The target is a protein containing a core domain of the adaptor ClpS. The site is a mostly helical patch that mixes hydrophobic and polar side chains, with a loop at its edge.

Target sequence: MTVKVANKVETSSTVFQPKKYNVVFHNDNKTTMEFVMQLLVYIYDYDASSAYNTMMEVHERGAKIVGSYTKEIAESKQSKSVQLAINNGYPDFKVTVEES

Starting nanobody: EVQLLESGGGEVQPGGSLRLSCAASGFTRRILYMSWYRQAPGKQREWVSTISIFGSSKYAESVKGRFTISRDNAKNTLYLQMSSLRAEDTAVYYCAALEFGELFTLEAGAEDFQYWGQGTLVTVKP

Here is the predicted structure of the unmutated complex.
């Protein structure tokens, strides 16, 4: 699919599909499981079982897509996640926004 | 309006069992921690047990192995299954709750709980 940019001109006959961005949590040795789960519930609106399962995947696989959004929303959630991590003593917790 | 309503207290013989319930209503955010505290006559309120929305639980040493905390997130209801009851368990038992907030609370103490119930009396008699 063709990636759409700020000057959103259809360059082909394909259906217009707004670009989605993945928010990715990355494992590290210091960030606790409890903090990650609280973050998933608070920012990403996970239920408790989904938060636990996703936290375990971050731990076991090293990284996990936690949501897919338009660019502005993905960047807002990433920024807030990083700010909460810093405020709770986890300045090395890594959250990235990656084009899907 | 936020309410916590305890029930299930009563009189039991030593060695007996009771199940306490606490129904939570009126909360606008998910409840991160729910907790049981108790206060015996003439004593300070003491912590009994806390459970997170994720099911992780902790217990005061005096009740470990005898009491089991649980919660039903769909019903916003907290439970305390008490067994092997002793005279020293006689107290008014209070339910407490802490909603999610921006500054995450990773271990909740009494000062962190925003809402408290009216209590339910448990009396263990010889």
């Amino acid at each position: 699919m063709t990636v759409k940019v700020a000057n959103k001109v259809e360059t082909s006959s394909t259906v217009f599909q707004p670009k989605k961005y993945n928010v990715v949590f990355h494992n590290d040795n210091k960030t606790t499981m409890e903090f990650v789960m609280q973050l998933l519930v608070y920012i990403y609106d996970y239920d408790a079982s989904s938060a636990y399962n996703t936290m375990m995947e971050v731990h076991e696989r090293g990284a996990k897509i936690v949501g897919s959004y338009t660019k502005e929303i993905a960047e807002s959630k990433q920024s807030k996640s990083v700010q909460l991590a810093i405020n709770n003593g986890y300045p090395d917790f890594k959250v990235t926004v990656e084009e899907s | 309006e936020v309410q916590l309503l305890e029930s299930g207290g009563g009189e039991v013989q030593p060695g007996g069992s009771l199940r306490l319930s606490c129904a939570a209503s009126g909360f606008t955010r998910r409840i991160l921690y729910m907790s049981w505290y108790r206060q015996a006559p003439g004593k300070q309120r003491e912590w009994v047990s806390t459970i997170s929305i994720f099911g992780s639980s902790k217990y005061a040493e005096s009740v470990k192995g005898r009491f089991t905390i649980s919660r039903d997130n769909a019903k916003n209801t907290l439970y305390l299954q008490m067994s092997s009851l002793r005279a020293e368990d006689t107290a008014v038992y209070y339910c407490a709750a802490l909603e999610f907030g921006e500054l995450f609370t990773l271990e909740a103490g009494a000062e962190d709980f925003q809402y408290w119930g009216q209590g339910t009396l448990v009396t263990v008699k010889p």

Numbering is sequential along each chain, with no antibody scheme. The site spans target E34 to A51 in part, plus nearby L84 and N88. Every change is made in the binder, on the best design so far, which I call the template. All structures and effects on binding here come from computation, not experiment.

## Design 1: positions 30 and 57

With R to P at position 30 and S to T at position 57, affinity will probably decrease. In CDR1, R30 forms a salt bridge with target D45 and hydrogen-bonds to the backbone of target Y46, and proline's side chain can do neither. Position 57 has no stable contact either way, so losing the arginine is the likelier cause.

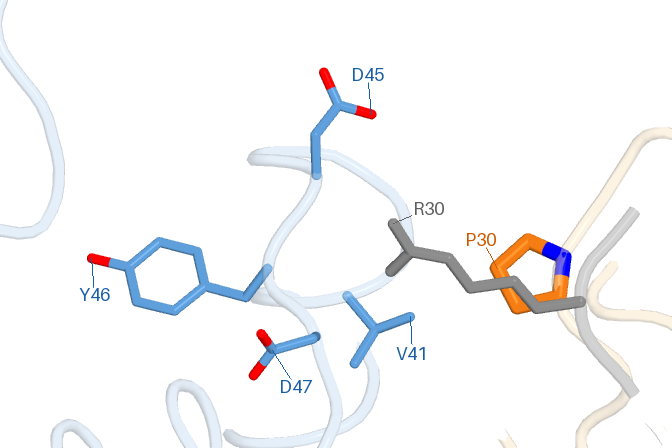
R to P at position 30, with the old side chain gray, the new one orange, and target V41, D45, Y46 and D47 blue. Dashes in these pictures mark polar contacts in a single prediction; a bond that most other predictions lack is treated as absent in the text.

## Design 2: position 33

For Y to S at position 33, the interface is predicted to bind about the same. Y33 only grazes target E34 and Q38, so there seems little to lose. Elsewhere, binder L106 picks up packing on E34, while binder T105 drops its backbone hydrogen bond to Q38. The template stays.

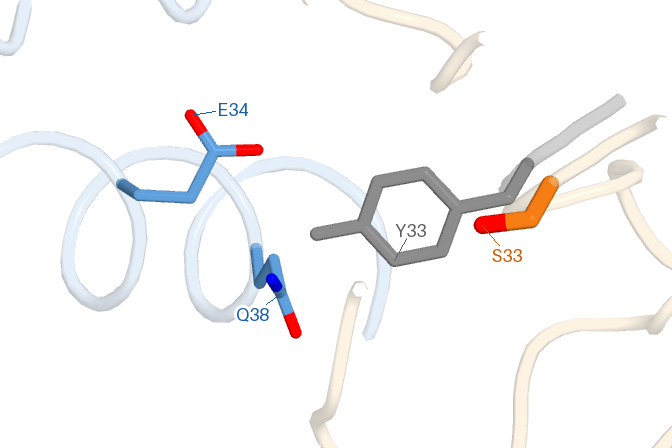
Y to S at position 33, beside target E34 and Q38.

## Design 3: positions 100, 102 and 104

Swap F to Y at position 100, E to D at position 102 and F to T at position 104, and the binder is expected to end up weaker. In CDR3, F100 rests against target Q38, V41 and Y42, whereas tyrosine keeps only Y42. The shorter D102 loses a salt bridge to target K80. T104 trades packing on target F35, Q38, L39, Y42 and L84 for a backbone hydrogen bond to N87. Any of these losses could contribute.

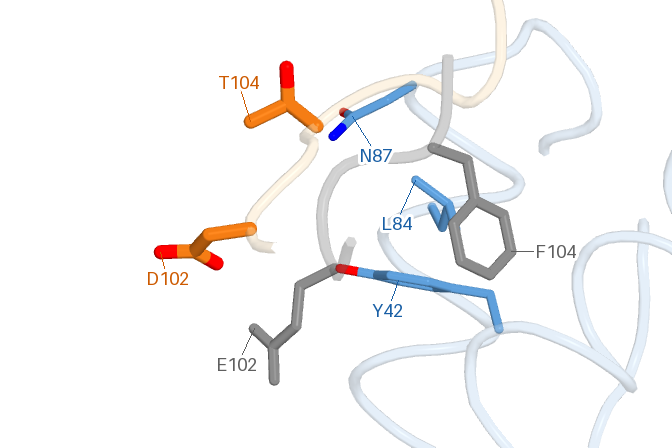
F to T at position 104 and E to D at position 102 near target Y42, L84 and N87, with the old binder overlaid on the new pose.

## Design 4: position 29

With R to K at position 29, affinity will probably stay put. Arginine just brushes target Y42, and lysine keeps the positive charge without a lasting contact. The template keeps R29.

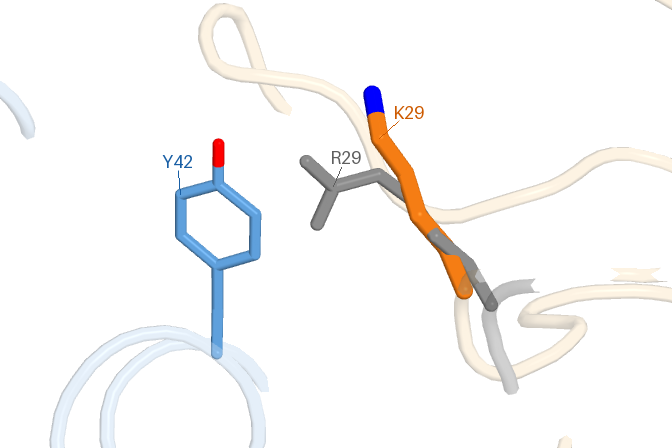
R to K at position 29, near target Y42.

## Design 5: positions 33 and 104

For Y to R at position 33 with F to Y at position 104, predicted binding is far worse. No reliable pose emerges, so the new contacts are unknown. A hydroxyl may be costly to bury beside target F35, L39 and L84, but the new charge at 33 could also be responsible.

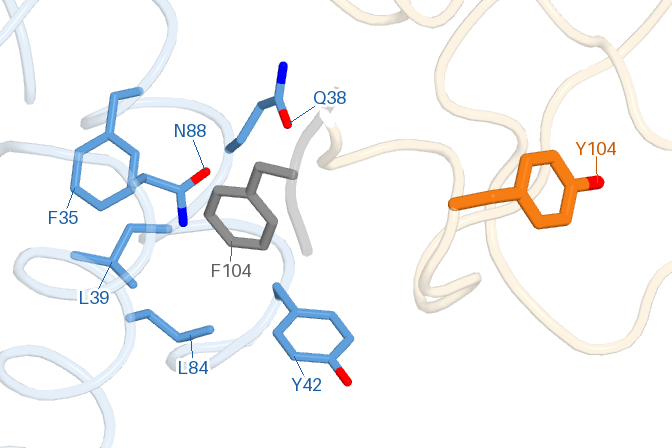
F to Y at position 104, overlaid on the template's pose among target F35, L39, Y42 and L84.

## Design 6: positions 30, 33 and 104

Change R to P at position 30, Y to F at position 33 and F to L at position 104, and the modelled binder ends up weaker. Proline again forfeits the polar links to the target's loop, while F33 grazes the target much as tyrosine does. L104 holds target F35, Q38 and L84 but misses L39 and Y42, suggesting that leucine fills this space less fully.

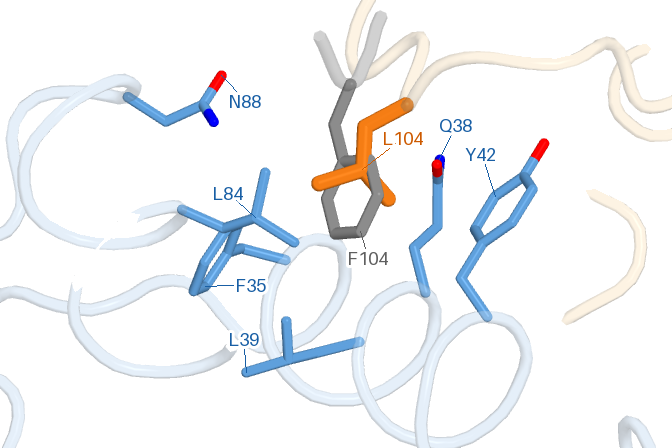
F to L at position 104, facing target F35, Q38, L39, Y42 and L84.

## Design 7: positions 102 and 104

Given E to S at position 102 and F to K at position 104, affinity will probably fall sharply. The pose is uncertain, but the chemistry offers two possible reasons. Serine cannot form the salt bridge to target K80, and lysine brings a charge to a largely hydrophobic patch.

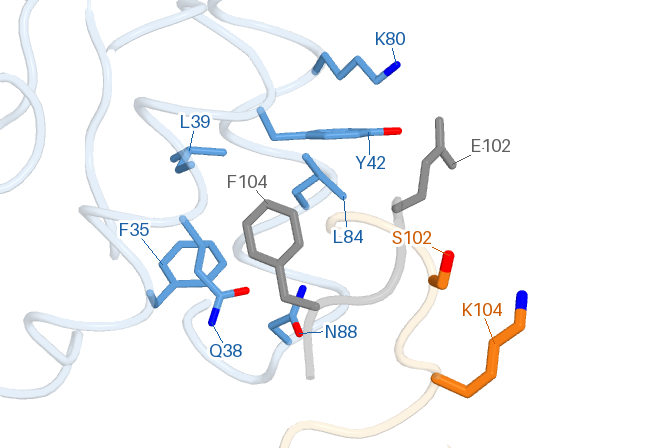
F to K at position 104 and E to S at position 102, placed on the template's pose near target F35, Y42, K80 and L84.

## Design 8: positions 100 and 104

For F to Q at position 100 with F to L at position 104, the computed interface binds far worse, with no dependable pose. Both of these rings lie against target Y42 in the template. Replacing one with a polar amide and the other with a smaller hydrophobe plausibly removes too much packing at once.

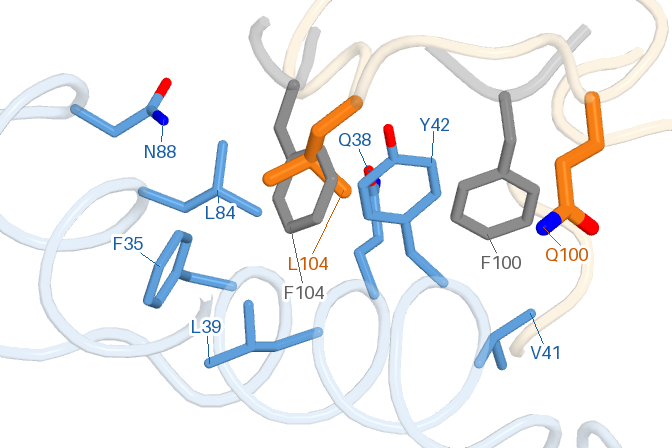
F to L at position 104 and F to Q at position 100, with target F35, Q38, V41 and Y42.

## Design 9: positions 30, 32 and 104

Swap R to T at position 30, L to A at position 32 and F to L at position 104, and the prediction is a weaker binder. Each change shortens a contacting side chain, including L32, which leans on target Q38. The variant cannot be placed with confidence, and the three effects cannot be separated.

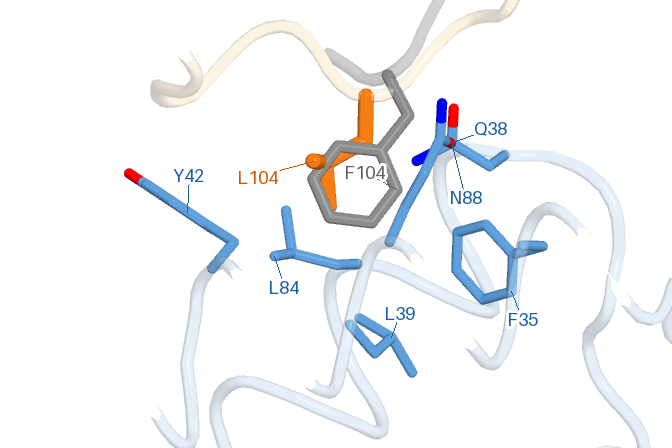
F to L at position 104, near target F35, L39, Y42 and L84.

## Design 10: positions 33, 54 and 102

With Y to W at position 33, F to S at position 54 and E to D at position 102, affinity will probably drop steeply. In the template, F54 of CDR2 covers target E34, M37, Q38, V41 and A48, a surface serine is too small to span. That makes it a good suspect, though there are two other changes and no trustworthy pose.

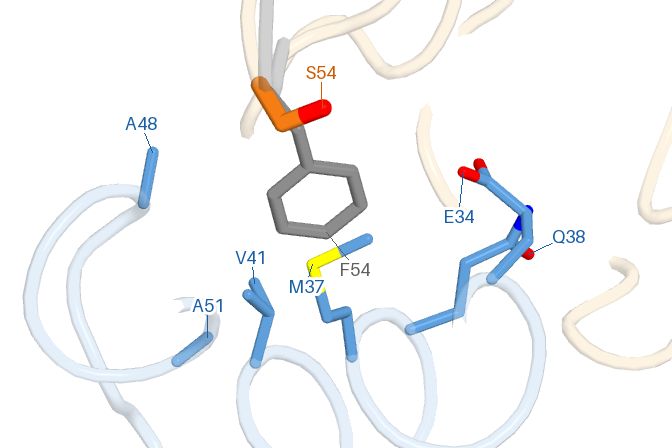
F to S at position 54, superimposed on the template's pose by target E34, M37, Q38, V41 and A48.

## Design 11: positions 33, 102 and 104

For Y to K at position 33, E to Y at position 102 and F to H at position 104, binding is predicted to be far worse. The geometry is unresolved. Histidine keeps a ring but is much more polar than phenylalanine, and tyrosine lacks the charge that pairs with target K80. Either could hurt, as could K33.

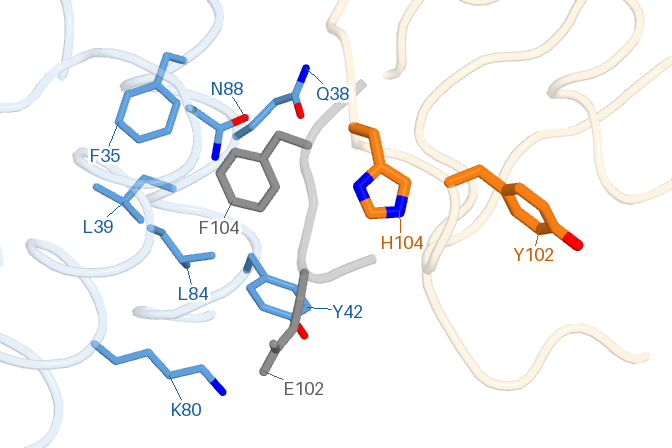
F to H at position 104 and E to Y at position 102, set on the template's pose near target F35, Y42, K80 and L84.

## Design 12: position 100

Swap F to I at position 100 and the binder is expected to end up stronger. Isoleucine meets the same target residues, Q38, V41 and Y42, so an aromatic ring is unnecessary here. Binder R29 also settles against target Y42, and binder L106 against target E34. Perhaps the compact, branched side chain lets the loops seat more closely. This becomes the template.

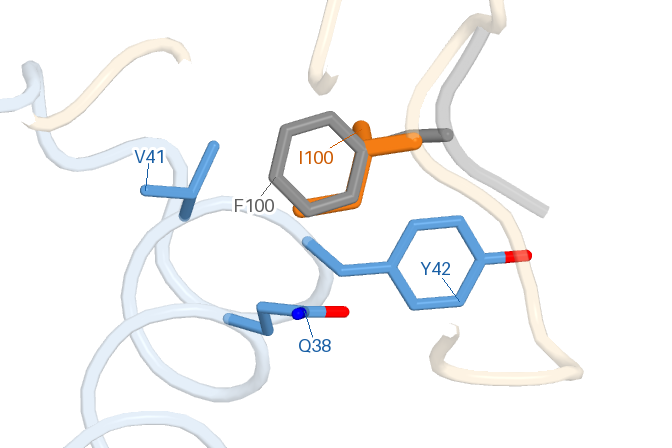
F to I at position 100, against target Q38, V41 and Y42.

## Design 13: positions 30, 100 and 102

Given R to P at position 30, I to F at position 100 and E to S at position 102, affinity will probably decrease greatly. The binder shifts: position 100 leaves target V41 and Y42 for M37 and A48, and binder F54 loses Q38 and V41. P30 touches A48 in place of arginine's contacts with V41 and the target's loop, while S102 gives up target Y42 and L84. The damage appears spread across the interface.

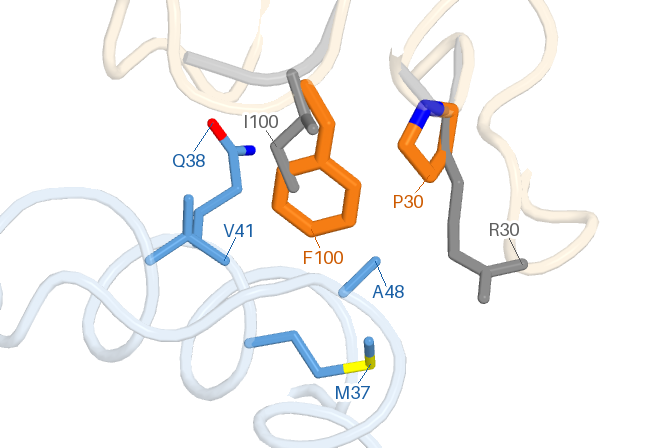
I to F at position 100 and R to P at position 30 near target M37, Q38, V41 and A48, with the old binder overlaid on the new pose.

## Design 14: position 53

For I to L at position 53, the modelled interface binds about as well as before. Leucine keeps the contact with target A48 and also reaches V41, a reminder that an extra contact need not bring a gain. The template keeps I53.

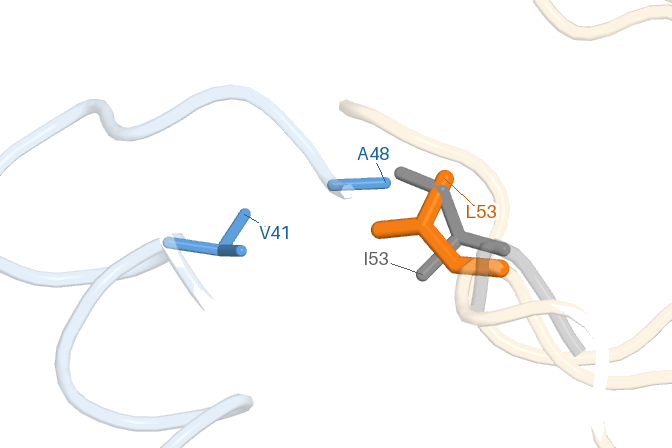
I to L at position 53, beside target V41 and A48.

## Design 15: positions 32 and 114

Change L to A at position 32 and Q to K at position 114, and the binder comes out stronger in the prediction. Alanine gives up most of leucine's contact with target Q38, but binder Y33 now hydrogen-bonds to target E34 and Q38, and the backbone of binder L103 bonds to Q38. Trimming the side chain may make room for these polar partners.

In exchange, binder E102 and F104 come off target Y42, and F104 also leaves L39. Position 114 has no stable contact, though its effect is not isolated. Both changes enter the template.

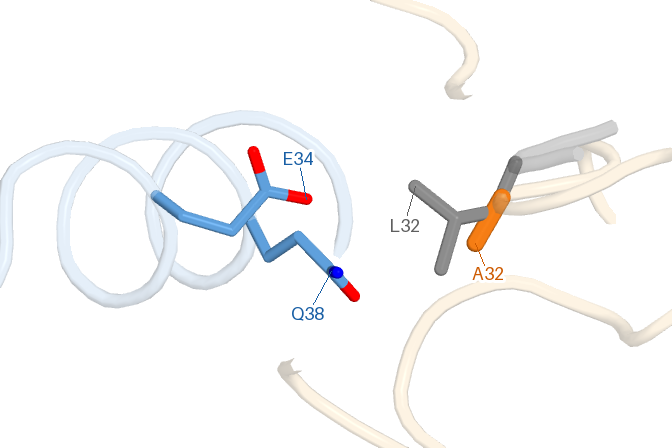
L to A at position 32, next to target E34 and Q38.

## Design 16: positions 53, 103 and 107

With I to L at position 53, L to I at position 103 and E to D at position 107, affinity will probably increase. Position 53 goes from skimming target A48 to resting on V41. I103 retains the backbone hydrogen bond to target Q38, binder G101 adds another, and position 107 still has no lasting contact.

These gains apparently outweigh binder R30 losing its salt bridge to target D45 and its bond to Y46. L53 alone is neutral on the previous template, so no single change earns the credit. All three carry forward.

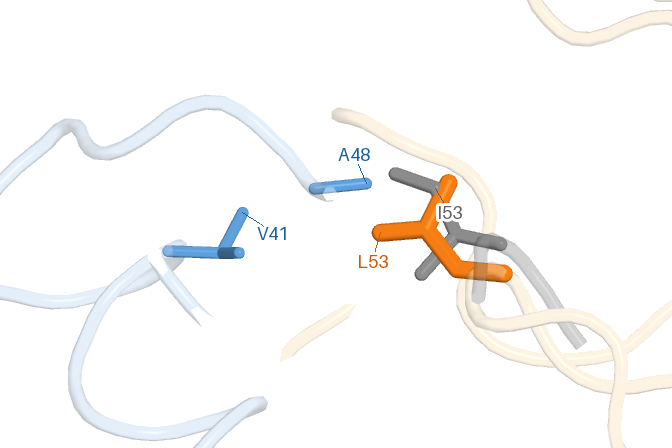
I to L at position 53, with target V41 and A48.

## Design 17: positions 30 and 100

For R to P at position 30 with I to F at position 100, the interface is computed to bind far worse. Both positions keep their target partners, so local contacts do not explain it. Elsewhere, binder Y33 loses target E34 and binder G101 loses its bond to target Q38, while gains such as a salt bridge from binder E102 to target K80 seem not to compensate. A rigid proline or a bulkier ring may disturb the loops.

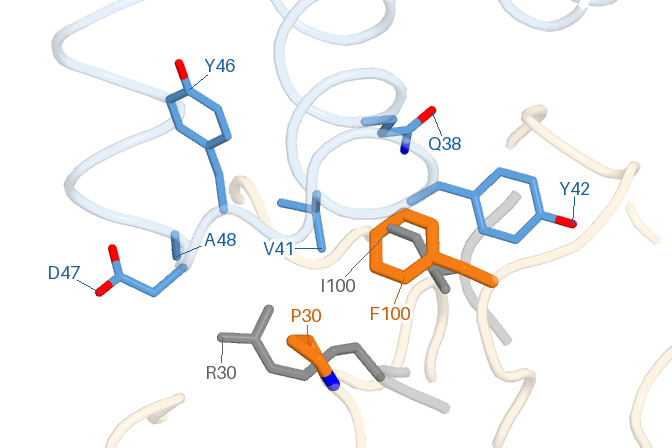
I to F at position 100 and R to P at position 30, near target Q38, V41, Y42 and Y46.

## Design 18: positions 100, 101 and 104

Swap I to G at position 100, G to M at position 101 and F to H at position 104, and the expected result is a much weaker binder, with no convincing pose. Glycine removes the side chain that meets target V41 and Y42, and histidine adds polarity beside target F35. Methionine may also disfavor the backbone shape that lets G101 reach target Q38.

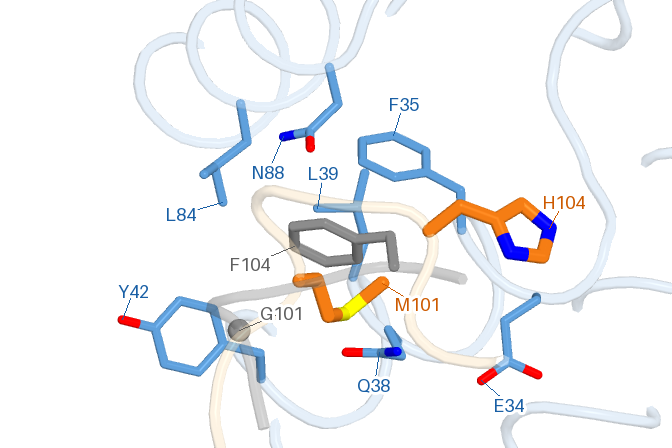
F to H at position 104 and G to M at position 101, overlaid on the template's pose near target E34, F35, Q38 and Y42.

## Design 19: position 108

With A to L at position 108, affinity will probably decrease. Neither side chain holds a contact with the target, so the effect looks indirect, perhaps through the shape of CDR3. Binder Y33 loses target E34 and binder I100 loses target Q38, although binder F54, S56 and E102 pick up contacts. The template keeps A108.

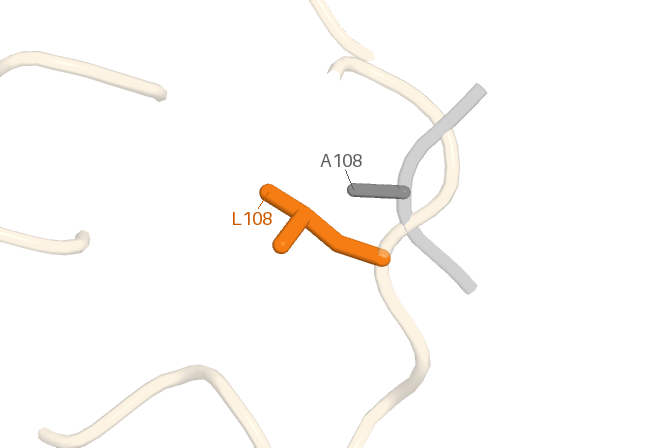
A to L at position 108, with no target residue near enough to show.

## The best design and what the target wants

Design 16 is the best overall and is predicted to bind far better than the start. It carries L to A at position 32, I to L at 53, F to I at 100, L to I at 103, E to D at 107 and Q to K at 114.

Final sequence: EVQLLESGGGEVQPGGSLRLSCAASGFTRRIAYMSWYRQAPGKQREWVSTISLFGSSKYAESVKGRFTISRDNAKNTLYLQMSSLRAEDTAVYYCAALEIGEIFTLDAGAEDFKYWGQGTLVTVKP

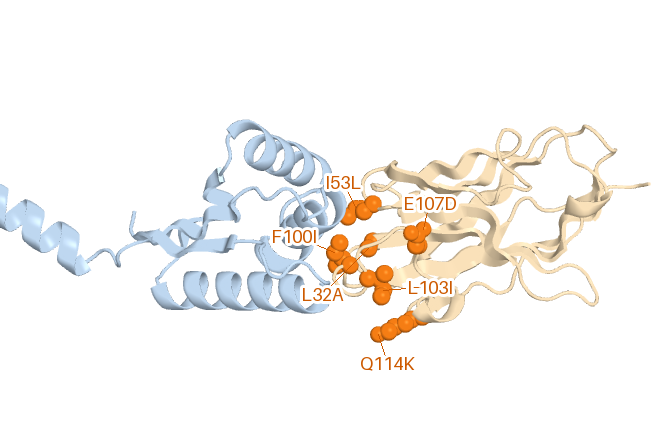
The final complex, with the target pale blue, the binder pale orange and the changed side chains as orange spheres.

The predictions favor hydrophobic packing around a hydrogen-bonded target Q38. Binder F54 covers target M37, V41 and A48, binder I100 meets V41 and Y42, and binder F104 lies on F35 and N88, with all three also touching Q38. Isoleucine over phenylalanine at 100 is the one gain traced to a single change. The case for phenylalanine at 54 and 104 rests on combined changes, though every design replacing either fares worse.

For the polar contacts, the favored arrangement has a small residue at binder position 32, Y33 bonding to target E34 and Q38, and the backbones of binder G101 and I103 bonding to Q38. Around them, binder R29 rests on target Y42, and binder R30 and L53 on target V41.

The predictions argue against polar or smaller replacements for F54 and F104, and against glycine, glutamine or an aromatic ring at 100. They also disfavor every design with proline at 30, even though arginine's salt bridge there is dispensable. Finally, they prefer alanine to leucine at 108, so be wary of adding bulk to CDR3 even where it does not touch the target.